# Antibody substitutions against a translation elongation factor-like protein

The target, a translation elongation factor-like protein from a Marinimicrobia bacterium: MKEEEIGYVSNFMGNISVVIIEMTSGTLETGDTVHFKGRTTDFSETVSSMQIDHESVDKVKKNDSLGLKVKNKVRKRDKVYKVVD

The starting antibody Fv: VH: EVQLVESGPALVKPTQTLTLTCSFSGFSLSSDGVVVSWIRQPPGKALEWLALIAVNPILDYITYSSSLKTRLTISKDTSKSQVVLTMTNMDPVDTATYYCARVVVNVEEKLGYIDLWGRGTLVTVSS VL: QPVLTQPPSASGTPGQRVTISCSGSSSIIGKGSVSWYQQVPGTAPKLLIYGGNKRASGVPDRFSGSKSATSASLAISGLQSEDEADYYCAALGIETILYLVFGGGTKLTVL

Folding the sequences together gives this model.
Amino acid sequence: MKEEEIGYVSNFMGNISVVIIEMTSGTLETGDTVHFKGRTTDFSETVSSMQIDHESVDKVKKNDSLGLKVKNKVRKRDKVYKVVD
Amino acid sequence: EVQLVESGPALVKPTQTLTLTCSFSGFSLSSDGVVVSWIRQPPGKALEWLALIAVNPILDYITYSSSLKTRLTISKDTSKSQVVLTMTNMDPVDTATYYCARVVVNVEEKLGYIDLWGRGTLVTVSS
Amino acid sequence: QPVLTQPPSASGTPGQRVTISCSGSSSIIGKGSVSWYQQVPGTAPKLLIYGGNKRASGVPDRFSGSKSATSASLAISGLQSEDEADYYCAALGIETILYLVFGGGTKLTVL
């Protein structure tokens, strides 16, 4: 399995299960698989919806901040990888 | 005591942009995950959901009614403890009482409901 | 857009039990979070039932709720004249994105 580091978690809204990701490289599209890795975090999810600046988007890139609804808990500073293979 | 109060114009002309403000007292908008929604009710008709915002210091989470999405913008002003709704290109069919509301959400427990409604503000759209 | 369907009206006499139905898809009723609101004419709505069957603080125990995969029900036992109001079911979708849907409302008349 090949992965590219694309960003990190800047916040997690636990009540609505939404992660805020800061993109540091690469791109991310609806339908991609992301892998969250941290001290207590190791899981993958398919990207189903993303938001930037209160707008739904299908693609994000370096320097974007996005909201993504997830099924599992993450923590600040967890790393985010895109599965590319 | 926690309160929500809507404010804005009572009368708007067709094609104008409506701006409504929801002011809070008794709780802070600076906390993670506070959820506020706008709902409207045309005279004698059903409640209709417009938008919601889940507030976060870094990036808010926002959703809109799909049928009105292109006309709506929801935002916050944390320093004033306010949530603002903007609706473009107003038409007489948009005449309604507009409510702001606090939504309690806990996805893990599968809970989502409005625990507090504002009093509502009537907006009439006429030429 | 998901739809919640309620009967437009219901009626009963004081002391009777009345039920108001709310039907919709399993994705919004079964997997979402259902709540009920009372609206006395000229006032804002008020929460009665949340989580399908839980009473809000201060709501009399003669109000009760239930739900299945595709329907929800509000029951009012011991009907009183002050129960004459509009009643709305609502659901919050929580699976992929957050969104809120209201039923069309039911006007309850106490005869």

The site spans several target strands and the loop carrying N15 and I16. Heavy-chain CDR-H2 lies across the strands around target V18, I20 and Q51, CDR-H3 meets the loop, and light-chain CDR-L3 reaches target K69. Numbering is sequential along each chain.

All structures and binding changes here are computational predictions, not measurements. Each variant is built on and compared with the template, the best design so far.

## Heavy-chain V35I and light-chain T96D

Heavy-chain V35, in CDR-H1, grazes target N15 and I16, while light-chain T96, in CDR-L3, brushes target S49 and K69. The variant ranks higher and becomes the template. Heavy-chain I35 stays peripheral, but light-chain D96 hydrogen-bonds to target S49. A carboxylate plausibly suits that hydroxyl and the nearby lysine, though either substitution could contribute.

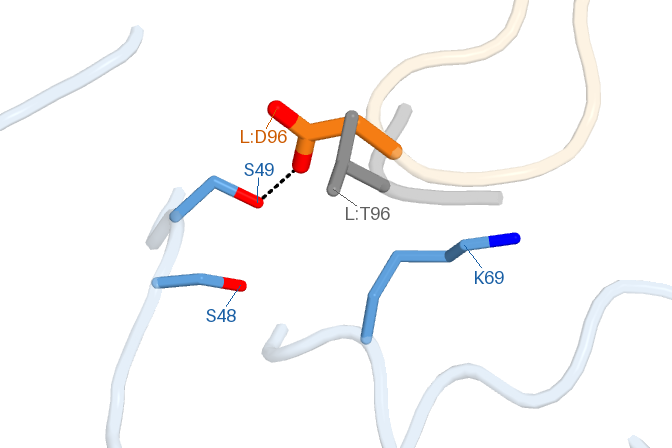
Light-chain T96D near target S48, S49 and K69, with the old side chain gray, the new one orange and target residues blue. In every panel, a dashed line is a polar contact in that particular model; only those that persist from model to model count as bonds in the text.

## Heavy-chain Y61N

Heavy-chain Y61, in CDR-H2, rests against target I16, V18 and Q51. With asparagine, the design ranks far lower and cannot be placed reliably. A short polar side chain probably leaves this largely hydrophobic patch uncovered.

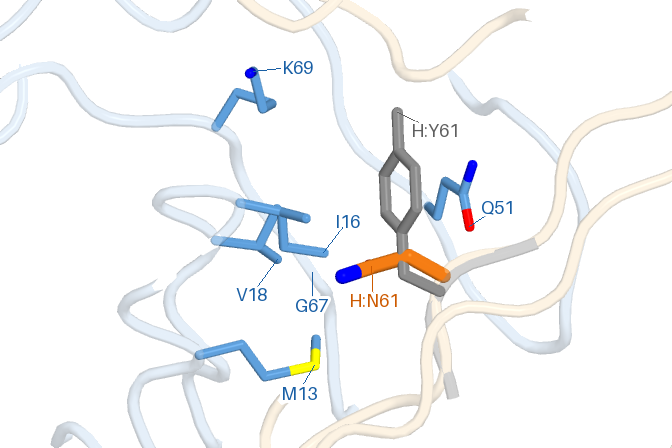
Heavy-chain Y61N, overlaid on the template's pose, near target I16, V18 and Q51.

## Heavy-chain V105I and V107Y

Both CDR-H3 valines contact target I16; heavy-chain V107 also touches target S17 and makes a backbone-to-backbone hydrogen bond with N15. Predicted affinity is higher, and both substitutions enter the template. The larger residues keep the same partners, although light-chain D96 loses its bond to target S49. Fuller coverage of the loop may explain the gain, which cannot be assigned to either alone.

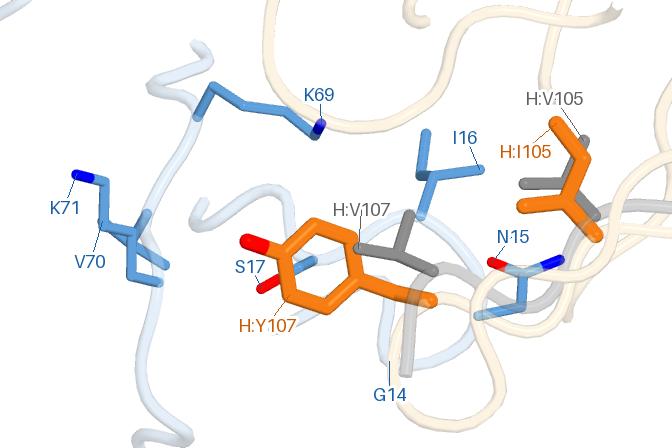
Heavy-chain V105I and V107Y beside target N15, I16 and S17.

## Heavy-chain I105P

Heavy-chain I105 leans on target I16. Proline here ranks far lower, with no dependable binding pose. Its ring restricts the backbone and removes an amide hydrogen, which could distort CDR-H3.

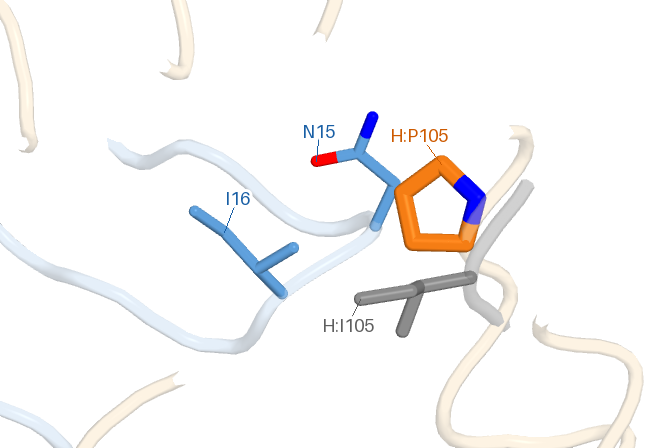
Heavy-chain I105P beside target N15 and I16.

## Heavy-chain N106Y and light-chain D96Q

Heavy-chain N106 skims target N15, and in this template light-chain D96 has a backbone hydrogen bond to target K69. The pair ranks lower. The tyrosine remains marginal, and the glutamine only brushes target S48 and K69. Losing the bond and a negative charge near lysine may be the cost.

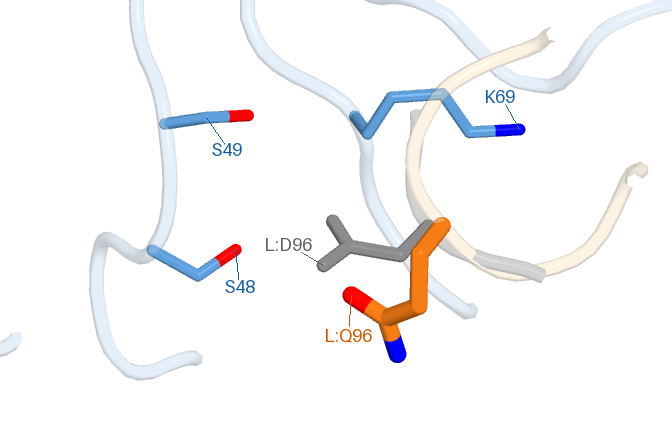
Light-chain D96Q near target S48, S49 and K69.

## Heavy-chain Y61W

Heavy-chain Y61 now touches target M13, I16, V18 and Q51. Tryptophan gives higher predicted affinity and is carried forward. It leaves target M13 but extends to S49, M50 and G67, while light-chain D96 trades its bond to target K69 for one to S49. The broader indole probably covers the strand surface more completely.

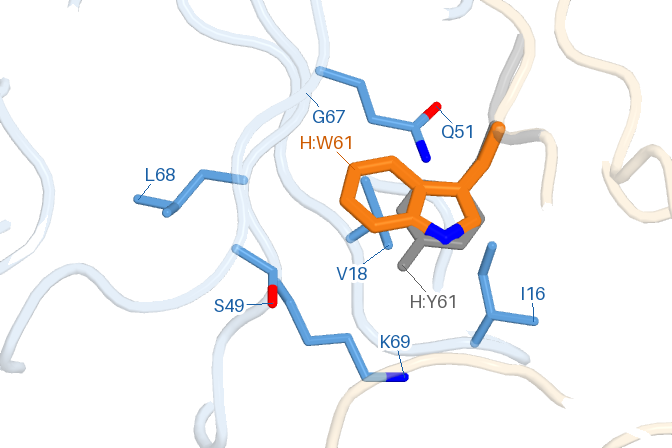
Heavy-chain Y61W among target I16, V18, S49, Q51 and G67.

## Heavy-chain L59F and W61Q

Heavy-chain L59 sits against target I20, S65 and L66, next to the patch under heavy-chain W61. This variant ranks far lower, and its placement is uncertain. Losing the indole is a likely cause, echoing the asparagine result, though phenylalanine may also fit poorly.

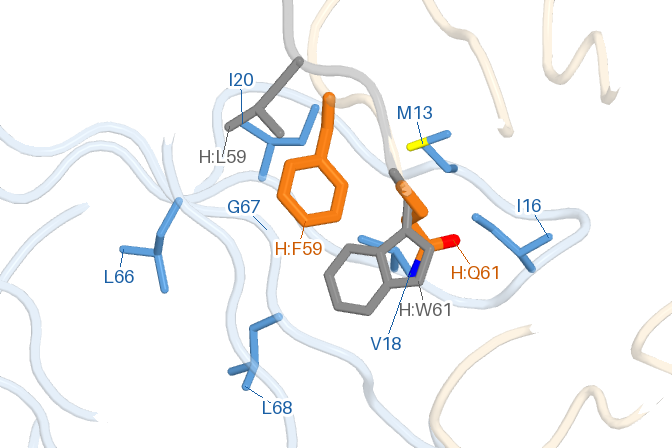
Heavy-chain L59F and W61Q, overlaid on the template's pose, near target I16, V18, I20 and L66.

## Heavy-chain D60G and light-chain D96Q

Heavy-chain D60 hydrogen-bonds to target H54, and light-chain D96 to target S49. Predicted affinity is far lower. The glycine bonds to target H54 through its backbone, but the glutamine loses the S49 bond. Heavy-chain N56 and I58 also leave target I20, suggesting that CDR-H2 shifts.

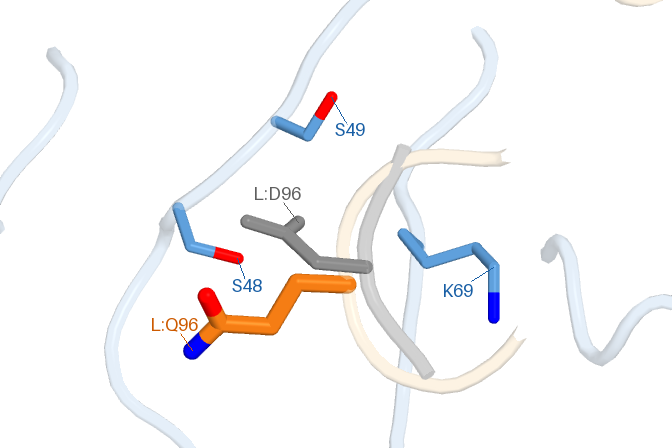
Light-chain D96Q near target S48, S49 and K69.

## Heavy-chain N56F and light-chain L98M

Heavy-chain N56 hydrogen-bonds to target N11 and touches M13 and I20; light-chain L98 meets target I16. Together the substitutions rank far lower. Methionine keeps the leucine's contact, whereas phenylalanine lies against target M13 and I16 and cannot bond to N11. That missing polar anchor is a plausible cause.

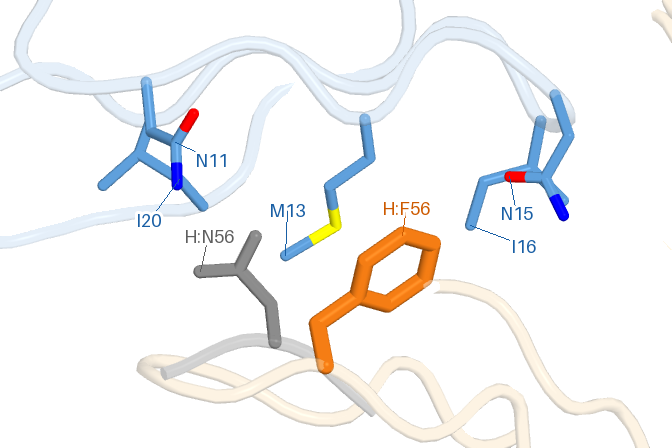
Heavy-chain N56F near target N11, M13, I16 and I20.

## Heavy-chain L59W

Tryptophan replaces the leucine lying against target I20, S65 and L66. Predicted affinity comes out far lower. The indole retains those partners and adds target G67, but heavy-chain N56 loses target I20, and heavy-chain I58 loses both S10 and I20. The extra bulk seems to displace its neighbors.

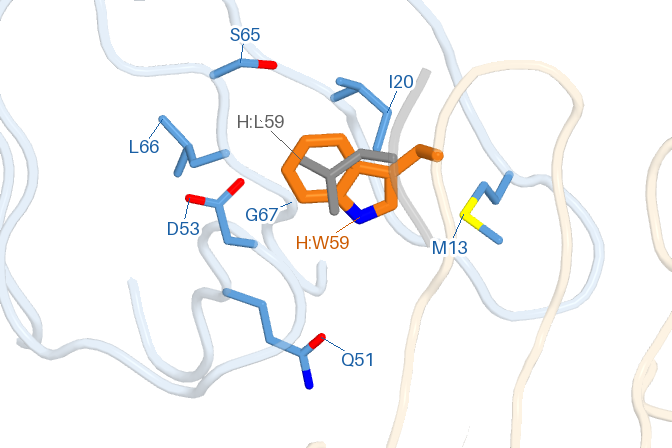
Heavy-chain L59W against target I20, S65, L66 and G67.

## Heavy-chain D32N and I105Y

Heavy-chain D32, in CDR-H1, has no consistent target contact, while heavy-chain I105 touches target I16. The design ranks far lower. The asparagine grazes target N15, and the tyrosine keeps I16 and adds a hydrogen bond to K69. However, heavy-chain G33 loses its backbone bond to target N15 and CDR-H2 contacts rearrange, perhaps outweighing the new bond.

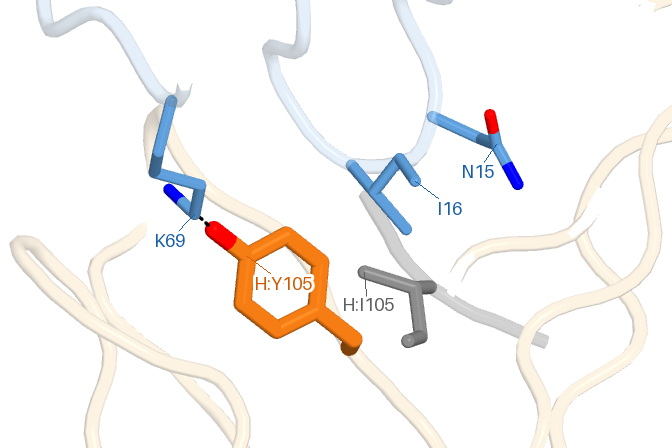
Heavy-chain I105Y near target N15, I16 and K69.

## Heavy-chain D60E and light-chain I97V

Heavy-chain D60 bonds to target H54, and light-chain I97 just reaches target S49. Though both substitutions are conservative, predicted affinity is far lower. The valine stays marginal, while glutamate touches target H54 without bonding, and heavy-chain N56 and I58 slip off target I20. Side-chain length may matter here as well as charge.

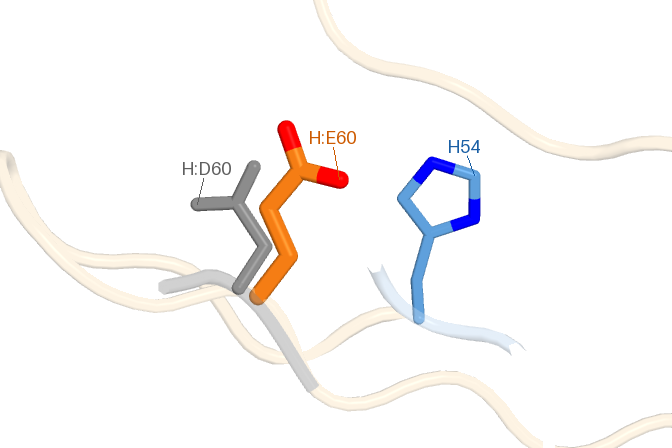
Heavy-chain D60E beside target H54.

## Heavy-chain L59G and W61Y

Heavy-chain L59 and W61 cover adjoining patches around target I20 and V18. The variant ranks far lower and has no trustworthy pose. Tyrosine supported a pose in earlier templates, so suspicion falls mainly on glycine, which removes a hydrophobic side chain and may loosen the loop.

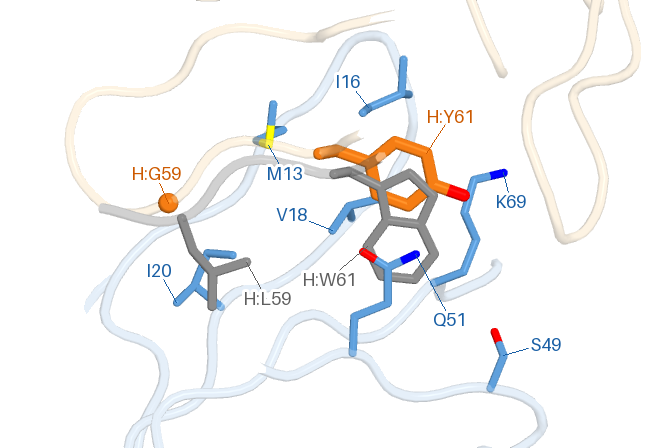
Heavy-chain L59G and W61Y, overlaid on the template's pose, near target I16, V18, I20 and Q51.

## Heavy-chain I58Y and light-chain D96Y

Heavy-chain I58 contacts target S10 and I20, and light-chain D96 bonds to target S49. With both tyrosines, predicted affinity is far lower. The heavy-chain ring adds target N11, and the light-chain one bonds to target K71 instead of S49. These gains may not offset the lost carboxylate and heavy-chain N56's departure from target I20.

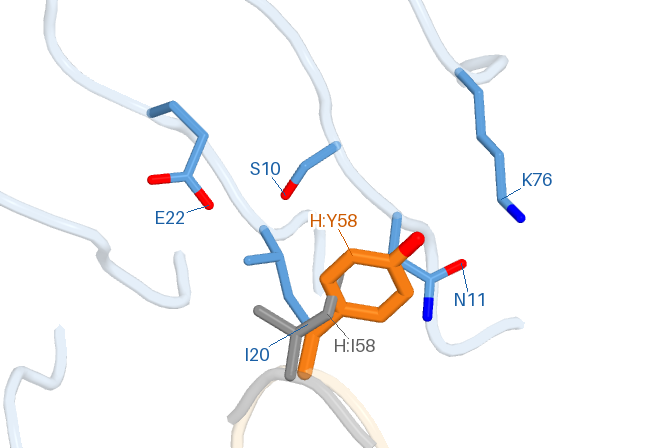
Heavy-chain I58Y near target S10, N11 and I20.

## Heavy-chain D60S and I105F

Heavy-chain D60 engages target H54, and heavy-chain I105 meets target I16. This combination ranks lower. Serine bonds to the histidine through its backbone, and phenylalanine keeps target I16. Heavy-chain Y107 and E108 lose contact with target K71 and K73, respectively, and light-chain I94 loses its bond to target K69. The ring may be nudging the CDR3 loops aside.

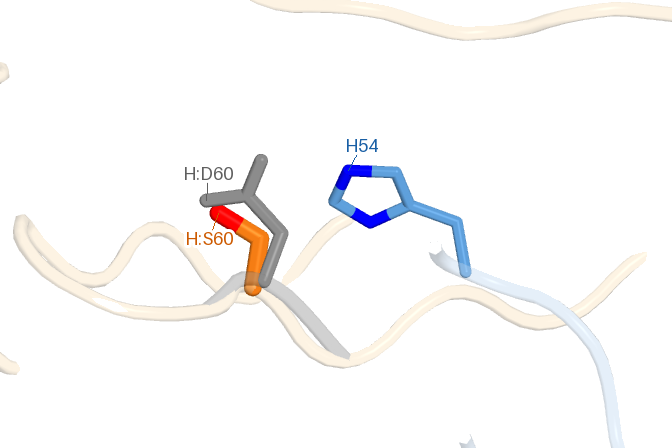
Heavy-chain D60S beside target H54.

## Heavy-chain W61K and I105V

Heavy-chain W61 spans the surface from target V18 to Q51 and shares target I16 with heavy-chain I105. The variant ranks far lower, with its pose unresolved. Valine was tolerated in the starting design, so lysine is the likelier cause: it puts a charge on a hydrophobic patch near target K69.

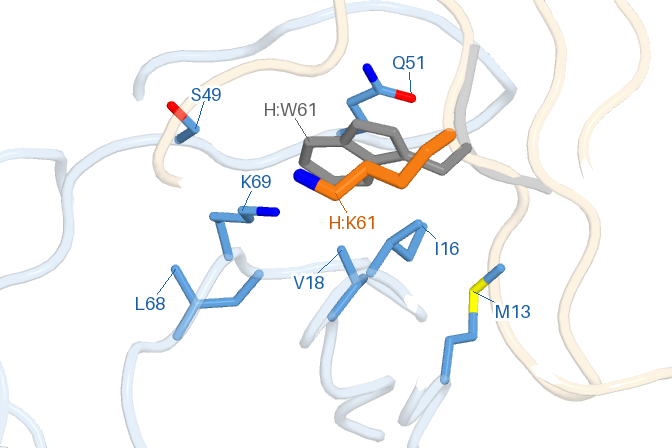
Heavy-chain W61K, overlaid on the template's pose, near target I16, V18, Q51 and K69.

## The final design

The best design overall carries heavy-chain V35I, Y61W, V105I and V107Y with light-chain T96D. It ranks far higher than the start, and its interface is predicted with confidence.

Its sequences: VH: EVQLVESGPALVKPTQTLTLTCSFSGFSLSSDGVIVSWIRQPPGKALEWLALIAVNPILDWITYSSSLKTRLTISKDTSKSQVVLTMTNMDPVDTATYYCARVVINYEEKLGYIDLWGRGTLVTVSS VL: QPVLTQPPSASGTPGQRVTISCSGSSSIIGKGSVSWYQQVPGTAPKLLIYGGNKRASGVPDRFSGSKSATSASLAISGLQSEDEADYYCAALGIEDILYLVFGGGTKLTVL

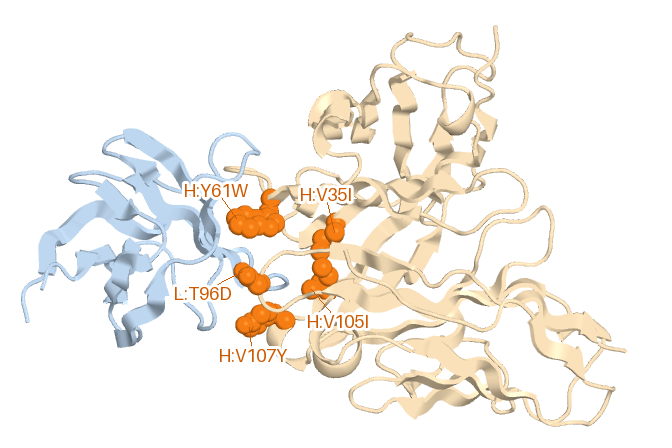
The final complex, with the target pale blue, the binder pale orange and side chains that differ from the start as orange spheres.

## What this target wants

The predictions favor a broad aromatic at heavy-chain 61, with tryptophan preferred, over target I16, V18 and Q51. Beside it, they favor aliphatic heavy-chain I58 and L59 against target I20. Heavy-chain I105 and light-chain L98 cover target I16, while heavy-chain Y107 reaches target S17 and K71.

Around this core, short polar side chains appear to fit best: heavy-chain N56 for target N11, heavy-chain D60 for target H54, and light-chain D96 for target S49. Heavy-chain E108 adds a salt bridge to target K73. Backbone bonds to target N15, Q51 and K69 look worth preserving.

Single substitutions argue against asparagine at heavy-chain 61, tryptophan at 59 and proline at 105. Paired ones argue, less directly, against glutamine or lysine at heavy-chain 61, aromatics at 56, 58 or 105, and replacing either interface aspartate. In these predictions, a new contact seldom helps when it displaces established ones.